# Side-chain changes in a minibinder against a DUF5082 protein

The target was a DUF5082 domain-containing protein from Pseudobutyrivibrio.

Target sequence: MGTTAEQEEAARRAAIMAAIAALKIELVGVNTAIKYYEAILSILQNEDSSLAFIKKDLTTFVYDYVSSYDLKGDTPWGGNKKNSAVTDLMTAKAEKTLYISDTDSLSSNIDSAIETTNEKLTELYSKRDDLEDKIADLESQL

Starting minibinder: MSEEEIERIKKNGERLIERLEKNVEHFKRFKEEGPKGGDDPEIERAIKAAREAIKRLREAIKRL

Co-folded model of the target and the binder:
Amino acid sequence: MGTTAEQEEAARRAAIMAAIAALKIELVGVNTAIKYYEAILSILQNEDSSLAFIKKDLTTFVYDYVSSYDLKGDTPWGGNKKNSAVTDLMTAKAEKTLYISDTDSLSSNIDSAIETTNEKLTELYSKRDDLEDKIADLESQL
Amino acid sequence: MSEEEIERIKKNGERLIERLEKNVEHFKRFKEEGPKGGDDPEIERAIKAAREAIKRLREAIKRL
């Protein structure tokens, strides 16, 4: 007489356990994605900081310093060597505007990628929390 | 983050590296032919700073 009730309870528990197993598989996938994007975010944040430092160093020690370079050396210097050297120096100095523009464009690309990555992580954290809540609720019914 | 965003960052980083490499060559030629006869600590410092920036940018691109 208890066998039908026992069979119905066993089927109920089996269905709940199957649902939990499916949610746990999905949770593994979400946690894997979280680890991937957290690694990407860390890389991007380090690159953003490194780029700011690189921009400051190059601006200060390469372009601004060279812009004030004193060509009044004590060494005799002239002719084709002087003309070629001055041309190289002026070419290098003229690149400052393009270097700053390229560096700012790269920084902007990195900032956009950081924003996108944070948005994706927010979605994944919410999905993780929802899955964990669903699993806990189902486990409480066992 | 999209694959397109990563590729754009890499391309822009490579473009910056190429610009810096060309500038290093201009600085090297200026140092060799300039008014201080090849011994120019100010230009050597600029070359060193540019080369360090190139190294850091290359390492960053590899990590992406």

All structures here were computed, so every effect on binding should be read as a prediction rather than a measurement.

## 1. Pro35Tyr

The first candidate, Pro35Tyr, ranked worse than the starting design, which remained the reference. In the binder's loop, Pro35 had rested against target Trp77 and made a backbone hydrogen bond to target Thr75. The tyrosine version could not be placed reliably on the target. Proline restricts the backbone, so it may have helped shape the loop for these contacts.

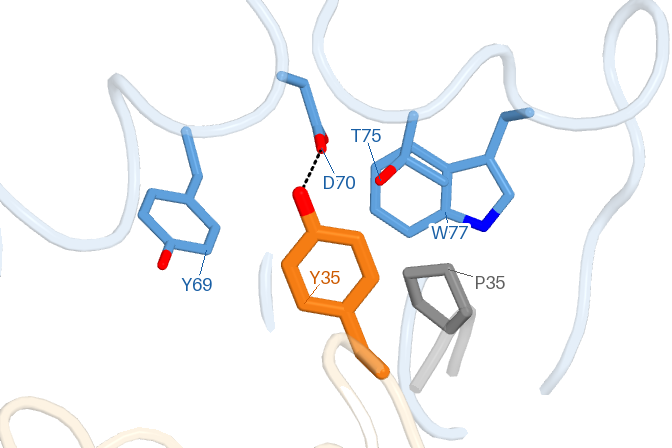
Pro35Tyr near target Tyr69, Thr75 and Trp77, with the old side chain gray, the new one orange and target residues blue. Each close-up shows one of several predicted models, with close polar atoms joined by dashes; only those that persist from model to model count as bonds in the text.

## 2. Leu57Phe, Ala60Ser and Leu64Asp

Together, Leu57Phe, Ala60Ser and Leu64Asp were predicted to diminish binding. The original residues, toward the end of the binder's second helix and just beyond it, had met target Ile54, Glu47 and Ile43, respectively. An aspartate would plausibly be unwelcome beside an isoleucine and close to a glutamate, but the modelled complex was too uncertain to single out a cause.

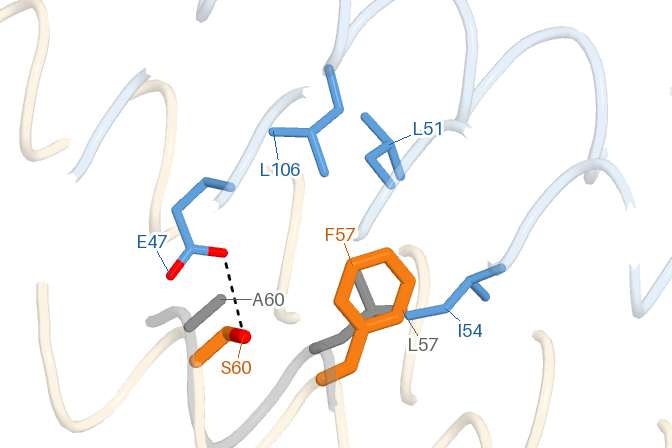
Leu57Phe and Ala60Ser with target Glu47, Leu51, Ile54 and Leu106.

## 3. Asp39Asn

Asp39Asn was predicted to be tolerated, and the reference stayed as it was. Neither side chain made lasting contact with the target from this loop position, which probably explains why removing the charge mattered so little.

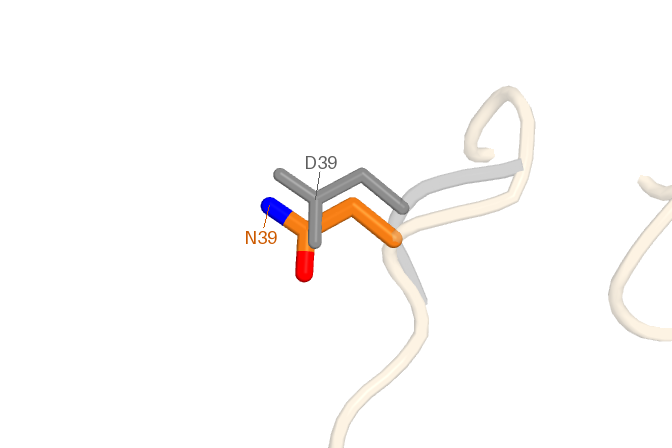
Asp39Asn, with no target residue near enough to draw.

## 4. Ala46Phe

With Ala46Phe, the modelled interaction stayed about as strong, and the change was not kept. Alanine in the second helix had touched target Val62, while the larger ring also reached target Leu58. However, binder Leu20 lost its own contact with Leu58, and binder Glu33 came close to the similarly charged target Asp88. Gains and losses may have cancelled.

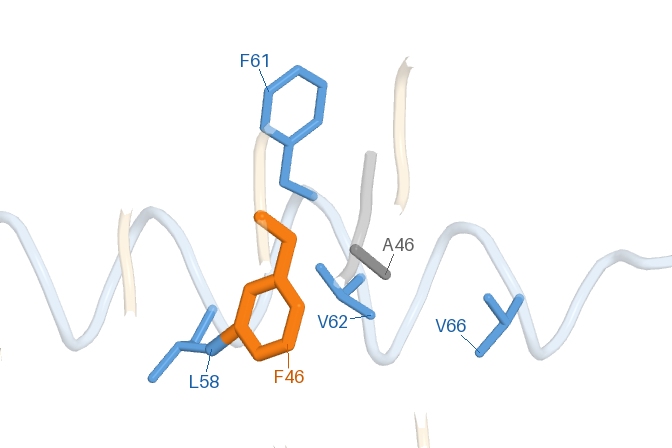
Ala46Phe with target Leu58, Phe61, Val62 and Val66.

## 5. Leu20Tyr, Lys36Glu and Ala46Leu

The predicted effect of Leu20Tyr, Lys36Glu and Ala46Leu was strongly negative. Leu20, in the first helix, had lain against target Leu58, Ala46 had met target Val62, and loop residue Lys36 had only grazed target Tyr69. No dependable binding arrangement emerged. Two larger side chains might have crowded the hydrophobic patch, although position 46 had accepted phenylalanine alone and the charge reversal could also have contributed.

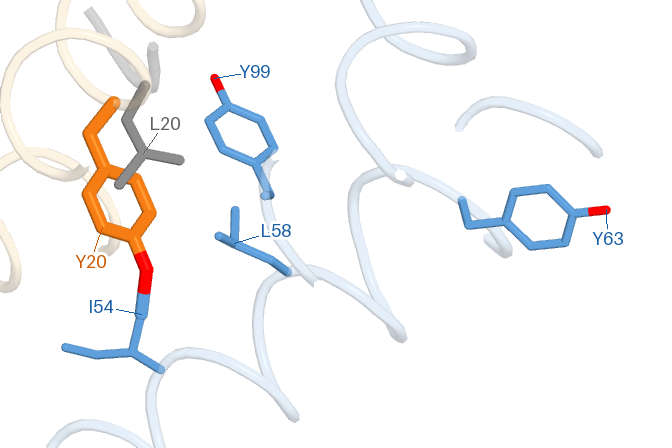
Leu20Tyr with target Ile54, Leu58, Tyr63 and Tyr99.

## 6. Leu20Glu, Asp40Met and Leu57Tyr

A candidate carrying Leu20Glu, Asp40Met and Leu57Tyr ranked worse. It replaced the leucines facing target Leu58 and Ile54 with more polar residues and removed the loop aspartate that had hydrogen-bonded to target Tyr69. Burying a glutamate against leucine is usually costly, but with the binder's placement unresolved, that remained only one possible explanation.

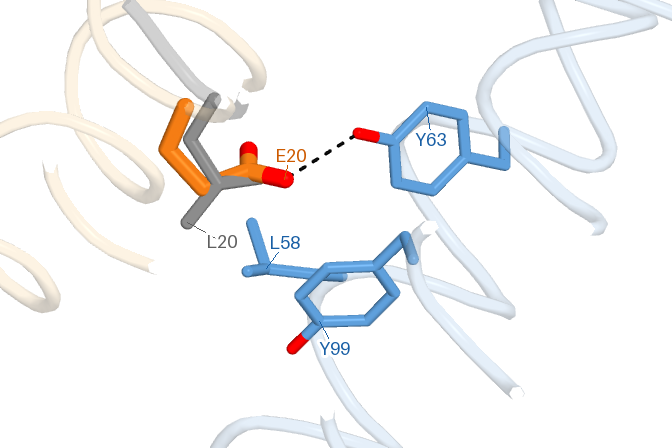
Leu20Glu with target Leu58, Tyr63 and Tyr99.

## 7. Met1Leu, Phe30Trp and Ile43Trp

The modelled interaction got weaker with Met1Leu, Phe30Trp and Ile43Trp. Binder Met1 had touched target Ala113. Phe30, late in the first helix, had nestled among target Tyr69, Leu71, Trp77, Ala85 and Leu89, and Ile43 in the second helix had also leaned on Tyr69. Two tryptophans may have been too bulky for that shared space, though the model gave no trustworthy view of them.

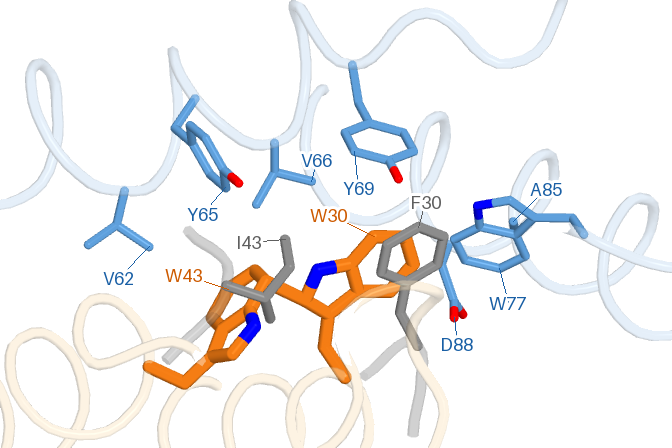
Phe30Trp and Ile43Trp with target residues including Val66, Tyr69, Trp77 and Ala85.

## 8. Arg19Lys, Phe30Tyr and Glu42Leu

Combining Arg19Lys, Phe30Tyr and Glu42Leu was predicted to be severely damaging. Arg19, in the first helix, had formed salt bridges with target Glu95 and Asp102, and Glu42 in the second had hydrogen-bonded to target Tyr65. The changes shortened the basic side chain, added a hydroxyl to the ring at position 30 and removed the hydrogen-bonding carboxylate. The docking was uncertain, and their effects could not be separated.

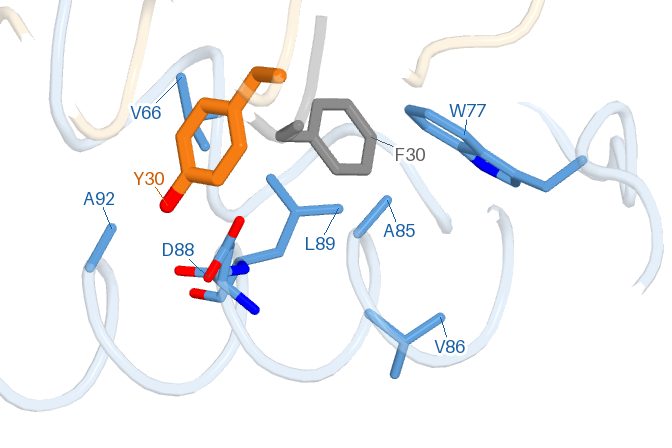
Phe30Tyr with target residues including Trp77, Ala85, Asp88 and Leu89.

## 9. Arg8Met, Arg19Asn and Phe30Gly

Arg8Met, Arg19Asn and Phe30Gly, all in the first helix, had a negative predicted effect. Arg8 had rested on target Asn109. Asparagine could not reproduce Arg19's salt bridges, while glycine removed Phe30's ring and tends to destabilize helices. Any of these losses could have mattered, as the model settled on no clear arrangement.

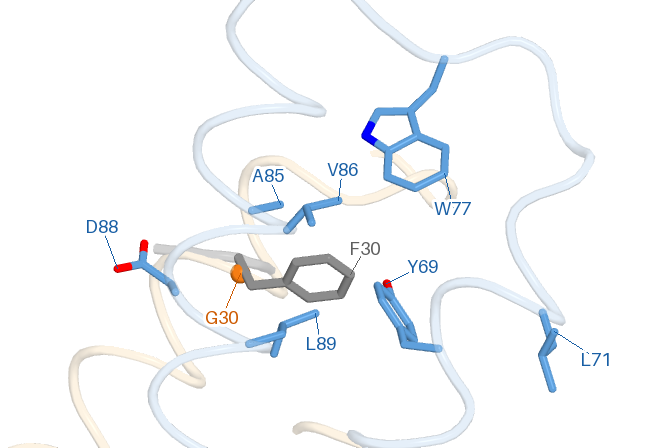
Phe30Gly with target residues including Tyr69, Leu71, Trp77 and Leu89.

## 10. Arg19Lys

On its own, Arg19Lys ranked about level with the reference and was not adopted. Lysine kept the salt bridge to target Asp102 but gave up the one to Glu95, along with contacts with target Leu98 and Tyr99. A positive charge near Asp102 apparently sufficed, suggesting that this change alone did not account for candidate 8.

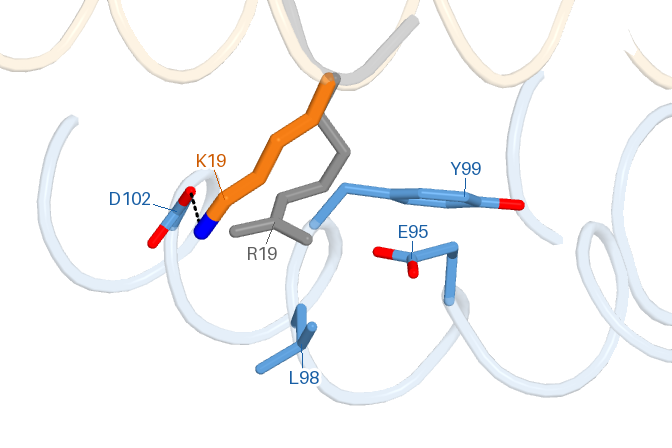
Arg19Lys with target Glu95, Leu98, Tyr99 and Asp102.

## 11. Met1Ile, Asn23Lys and Gly34Val

Binding was predicted to diminish with Met1Ile, Asn23Lys and Gly34Val. Besides altering the terminal residue beside target Ala113, this candidate replaced Asn23, which had hydrogen-bonded from the first helix to target Tyr63 and the backbone of target Ala92. Gly34 had only brushed target Trp77 and Ala85, but valine might have strained the binder's loop. The new contacts could not be determined reliably.

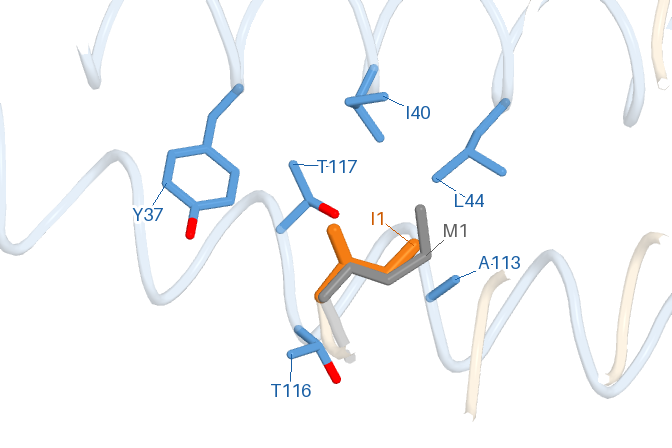
Met1Ile with target residues including Ile40, Leu44, Ala113 and Thr116.

## 12. Gly13Lys, Phe27Leu and Ala50His

Gly13Lys, Phe27Leu and Ala50His together were predicted to boost binding greatly, and this candidate became the reference. In the first helix, Gly13 had scarcely reached target Leu106, whereas lysine lay against it and formed a salt bridge with target Glu47. Lysine suits such a site because a hydrocarbon stem carries its charge. Leu27 kept phenylalanine's contact with target Ala92 but lost those with Val62 and Val66.

In the second helix, Ala50 had made only marginal contact. Histidine reached target Leu58 and Tyr99 and hydrogen-bonded to the latter, while binder Leu20 and Asn23 also gained contact with Tyr99. Binder Phe30 exchanged target Tyr69 and Leu71 for Tyr63. Filling underused space probably helped, but no change was tested alone, so the credit belonged to the set.

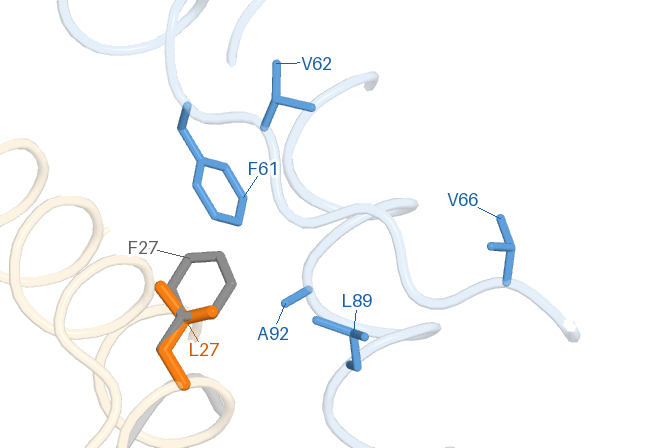
Phe27Leu with target Phe61, Val62, Val66, Leu89 and Ala92.

## 13. His26Arg

His26Arg ranked worse than the new reference. Histidine in the first helix had hydrogen-bonded to target Asp88 and touched target Thr91, and arginine kept only the Thr91 contact. Binder Phe30 and Asp40 also lost their contacts with target Tyr63. Although arginine might seem a natural partner for aspartate, the shorter histidine appeared to fit the geometry better.

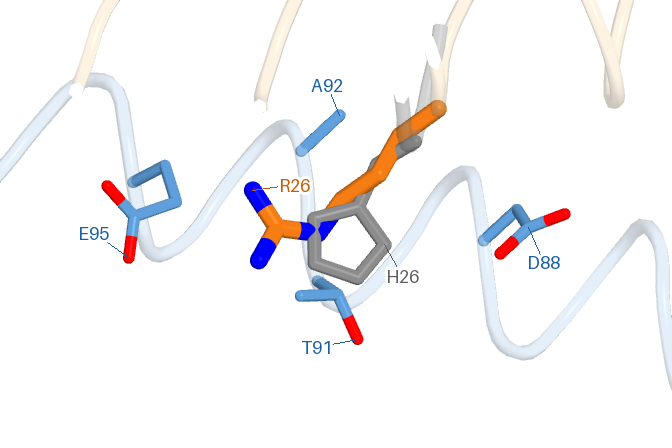
His26Arg with target Asp88, Thr91, Ala92 and Glu95.

## 14. Leu64His

The predicted effect of Leu64His was neutral, leaving the reference in place. The binder's last residue had only skimmed target Ile43 and Glu47, and histidine made no persistent contact, so there was probably little to lose. Binder Phe30 and Asp40 again let go of target Tyr63, which suggested that those losses alone did not explain the previous result.

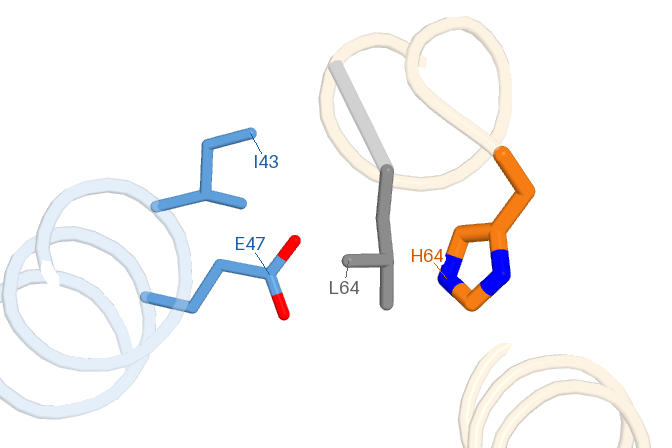
Leu64His with target Ile43 and Glu47.

## 15. Ile43Tyr

Ile43Tyr made the modelled interaction much weaker. In the reference, this second-helix isoleucine sat against target Tyr63, whereas tyrosine merely grazed target Tyr69. Binder Leu20 lost target Leu58, and binder Asn23 lost target Tyr99 and its hydrogen bond to the Ala92 backbone. New salt bridges to target Glu95 and Glu47 did not compensate. The larger ring may have shifted how the helices sat on the target.

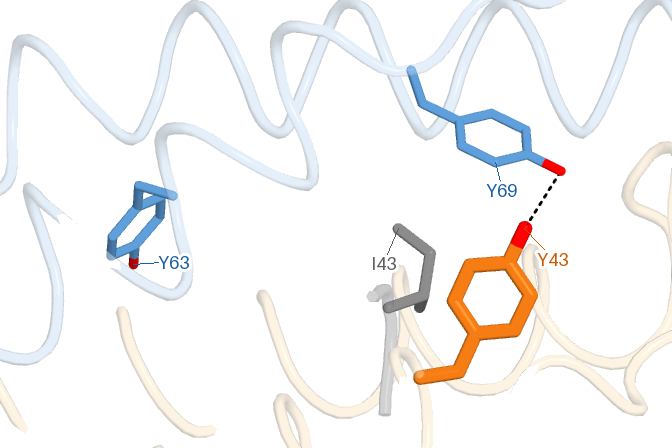
Ile43Tyr with target Tyr63 and Tyr69.

## 16. Glu5Leu, Arg29Ala and Leu57Phe

Glu5Leu, Arg29Ala and Leu57Phe together ranked far worse. Leu5 touched target Ala113, which glutamate had only brushed, and Phe57 kept leucine's contact with target Ile54. Ala29, however, could not maintain the salt bridge from the first helix to target Asp88. That loss was a plausible cause, though it was not isolated, and binder Met1 also lost target Leu44 and Ala113.

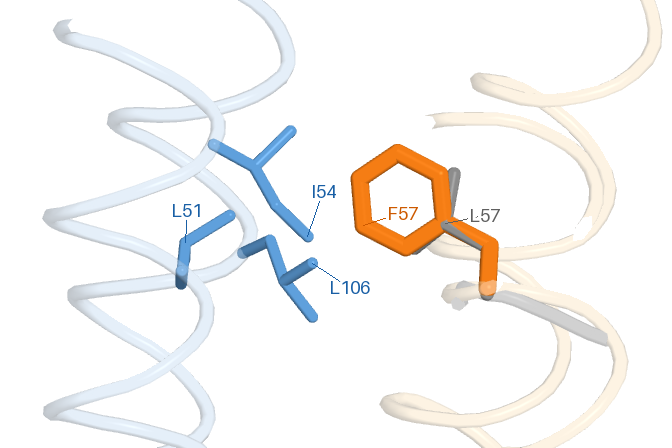
Leu57Phe with target Leu51, Ile54 and Leu106.

## 17. Phe30Tyr

Phe30Tyr alone was predicted to be advantageous and was carried into the reference. Tyrosine stayed against target Ala85 and Leu89 but left target Tyr63, which binder Leu27 and Ala46 now touched. Binder Ala60 gained contact with target Glu47, while Asn23 and Asp40 lost hydrogen bonds to the target.

The hydroxyl had no evident partner, so the contacts did not fully explain the gain. The same change had appeared in candidate 8, with different companions and an earlier reference, showing that a damaging combination need not rule out each member.

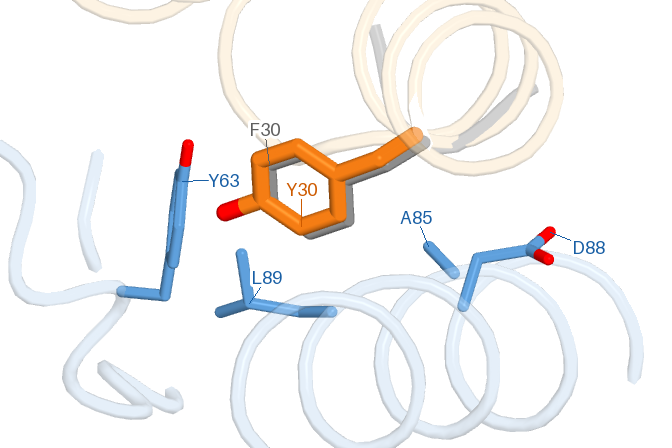
Phe30Tyr with target Tyr63, Ala85, Asp88 and Leu89.

## 18. Asp39Asn

Tried on the updated reference, Asp39Asn again left predicted binding essentially unchanged and was not kept. As before, neither residue engaged the target consistently from the loop.

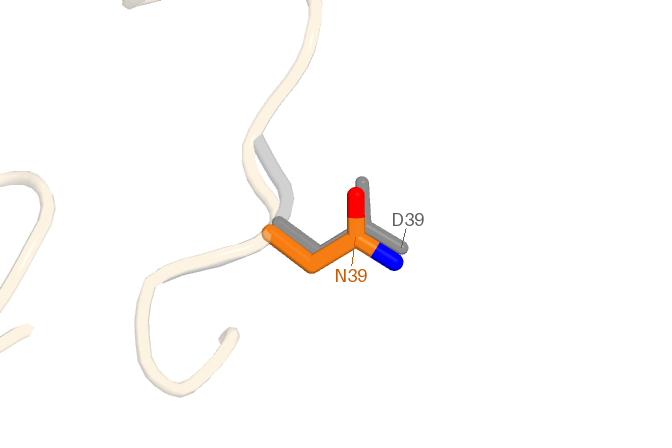
Asp39Asn, with no target residue within drawing range.

## The resulting design and what the target favors

The best design was candidate 17, carrying Gly13Lys, Phe27Leu, Ala50His and Phe30Tyr. It ranked far better than the start, and its interface was modelled with confidence.

Final minibinder: MSEEEIERIKKNKERLIERLEKNVEHLKRYKEEGPKGGDDPEIERAIKAHREAIKRLREAIKRL

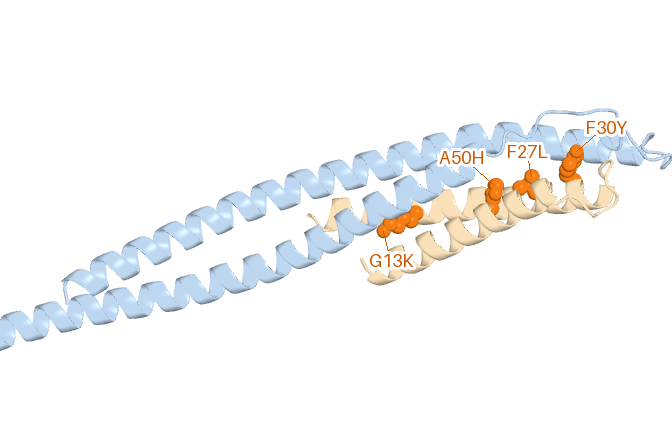
The final complex, with the target pale blue, the binder pale orange and side chains that differ from the start shown as orange spheres.

The predictions favored a binder that covered the target's hydrophobic helical surface and answered its acidic residues. At the center, binder Leu16, Leu20, Asn23 and His50 gathered around target Tyr99, with His50 supplying both a ring and a hydrogen bond. Leu27 met target Tyr63 and Ala92, and tyrosine was preferred to phenylalanine at position 30, beside target Ala85 and Leu89.

Among the polar contacts, the favored design placed Lys13 by target Glu47, Arg15 and Arg19 by Asp102, and Arg29 by Asp88. Lysine also served at position 19, while position 26 preferred histidine to arginine for hydrogen bonding to Asp88. Lys13, Leu27 and His50 were supported only as a group.

The clearest changes to avoid, by prediction, were tyrosine in place of binder Pro35 or Ile43, and arginine in place of His26. Replacing Leu20, removing Arg29 or putting an aromatic ring at position 57 also warranted caution, though these were tried only in combinations. The changes tried at positions 39, 46 and 64 on their own offered no predicted gain.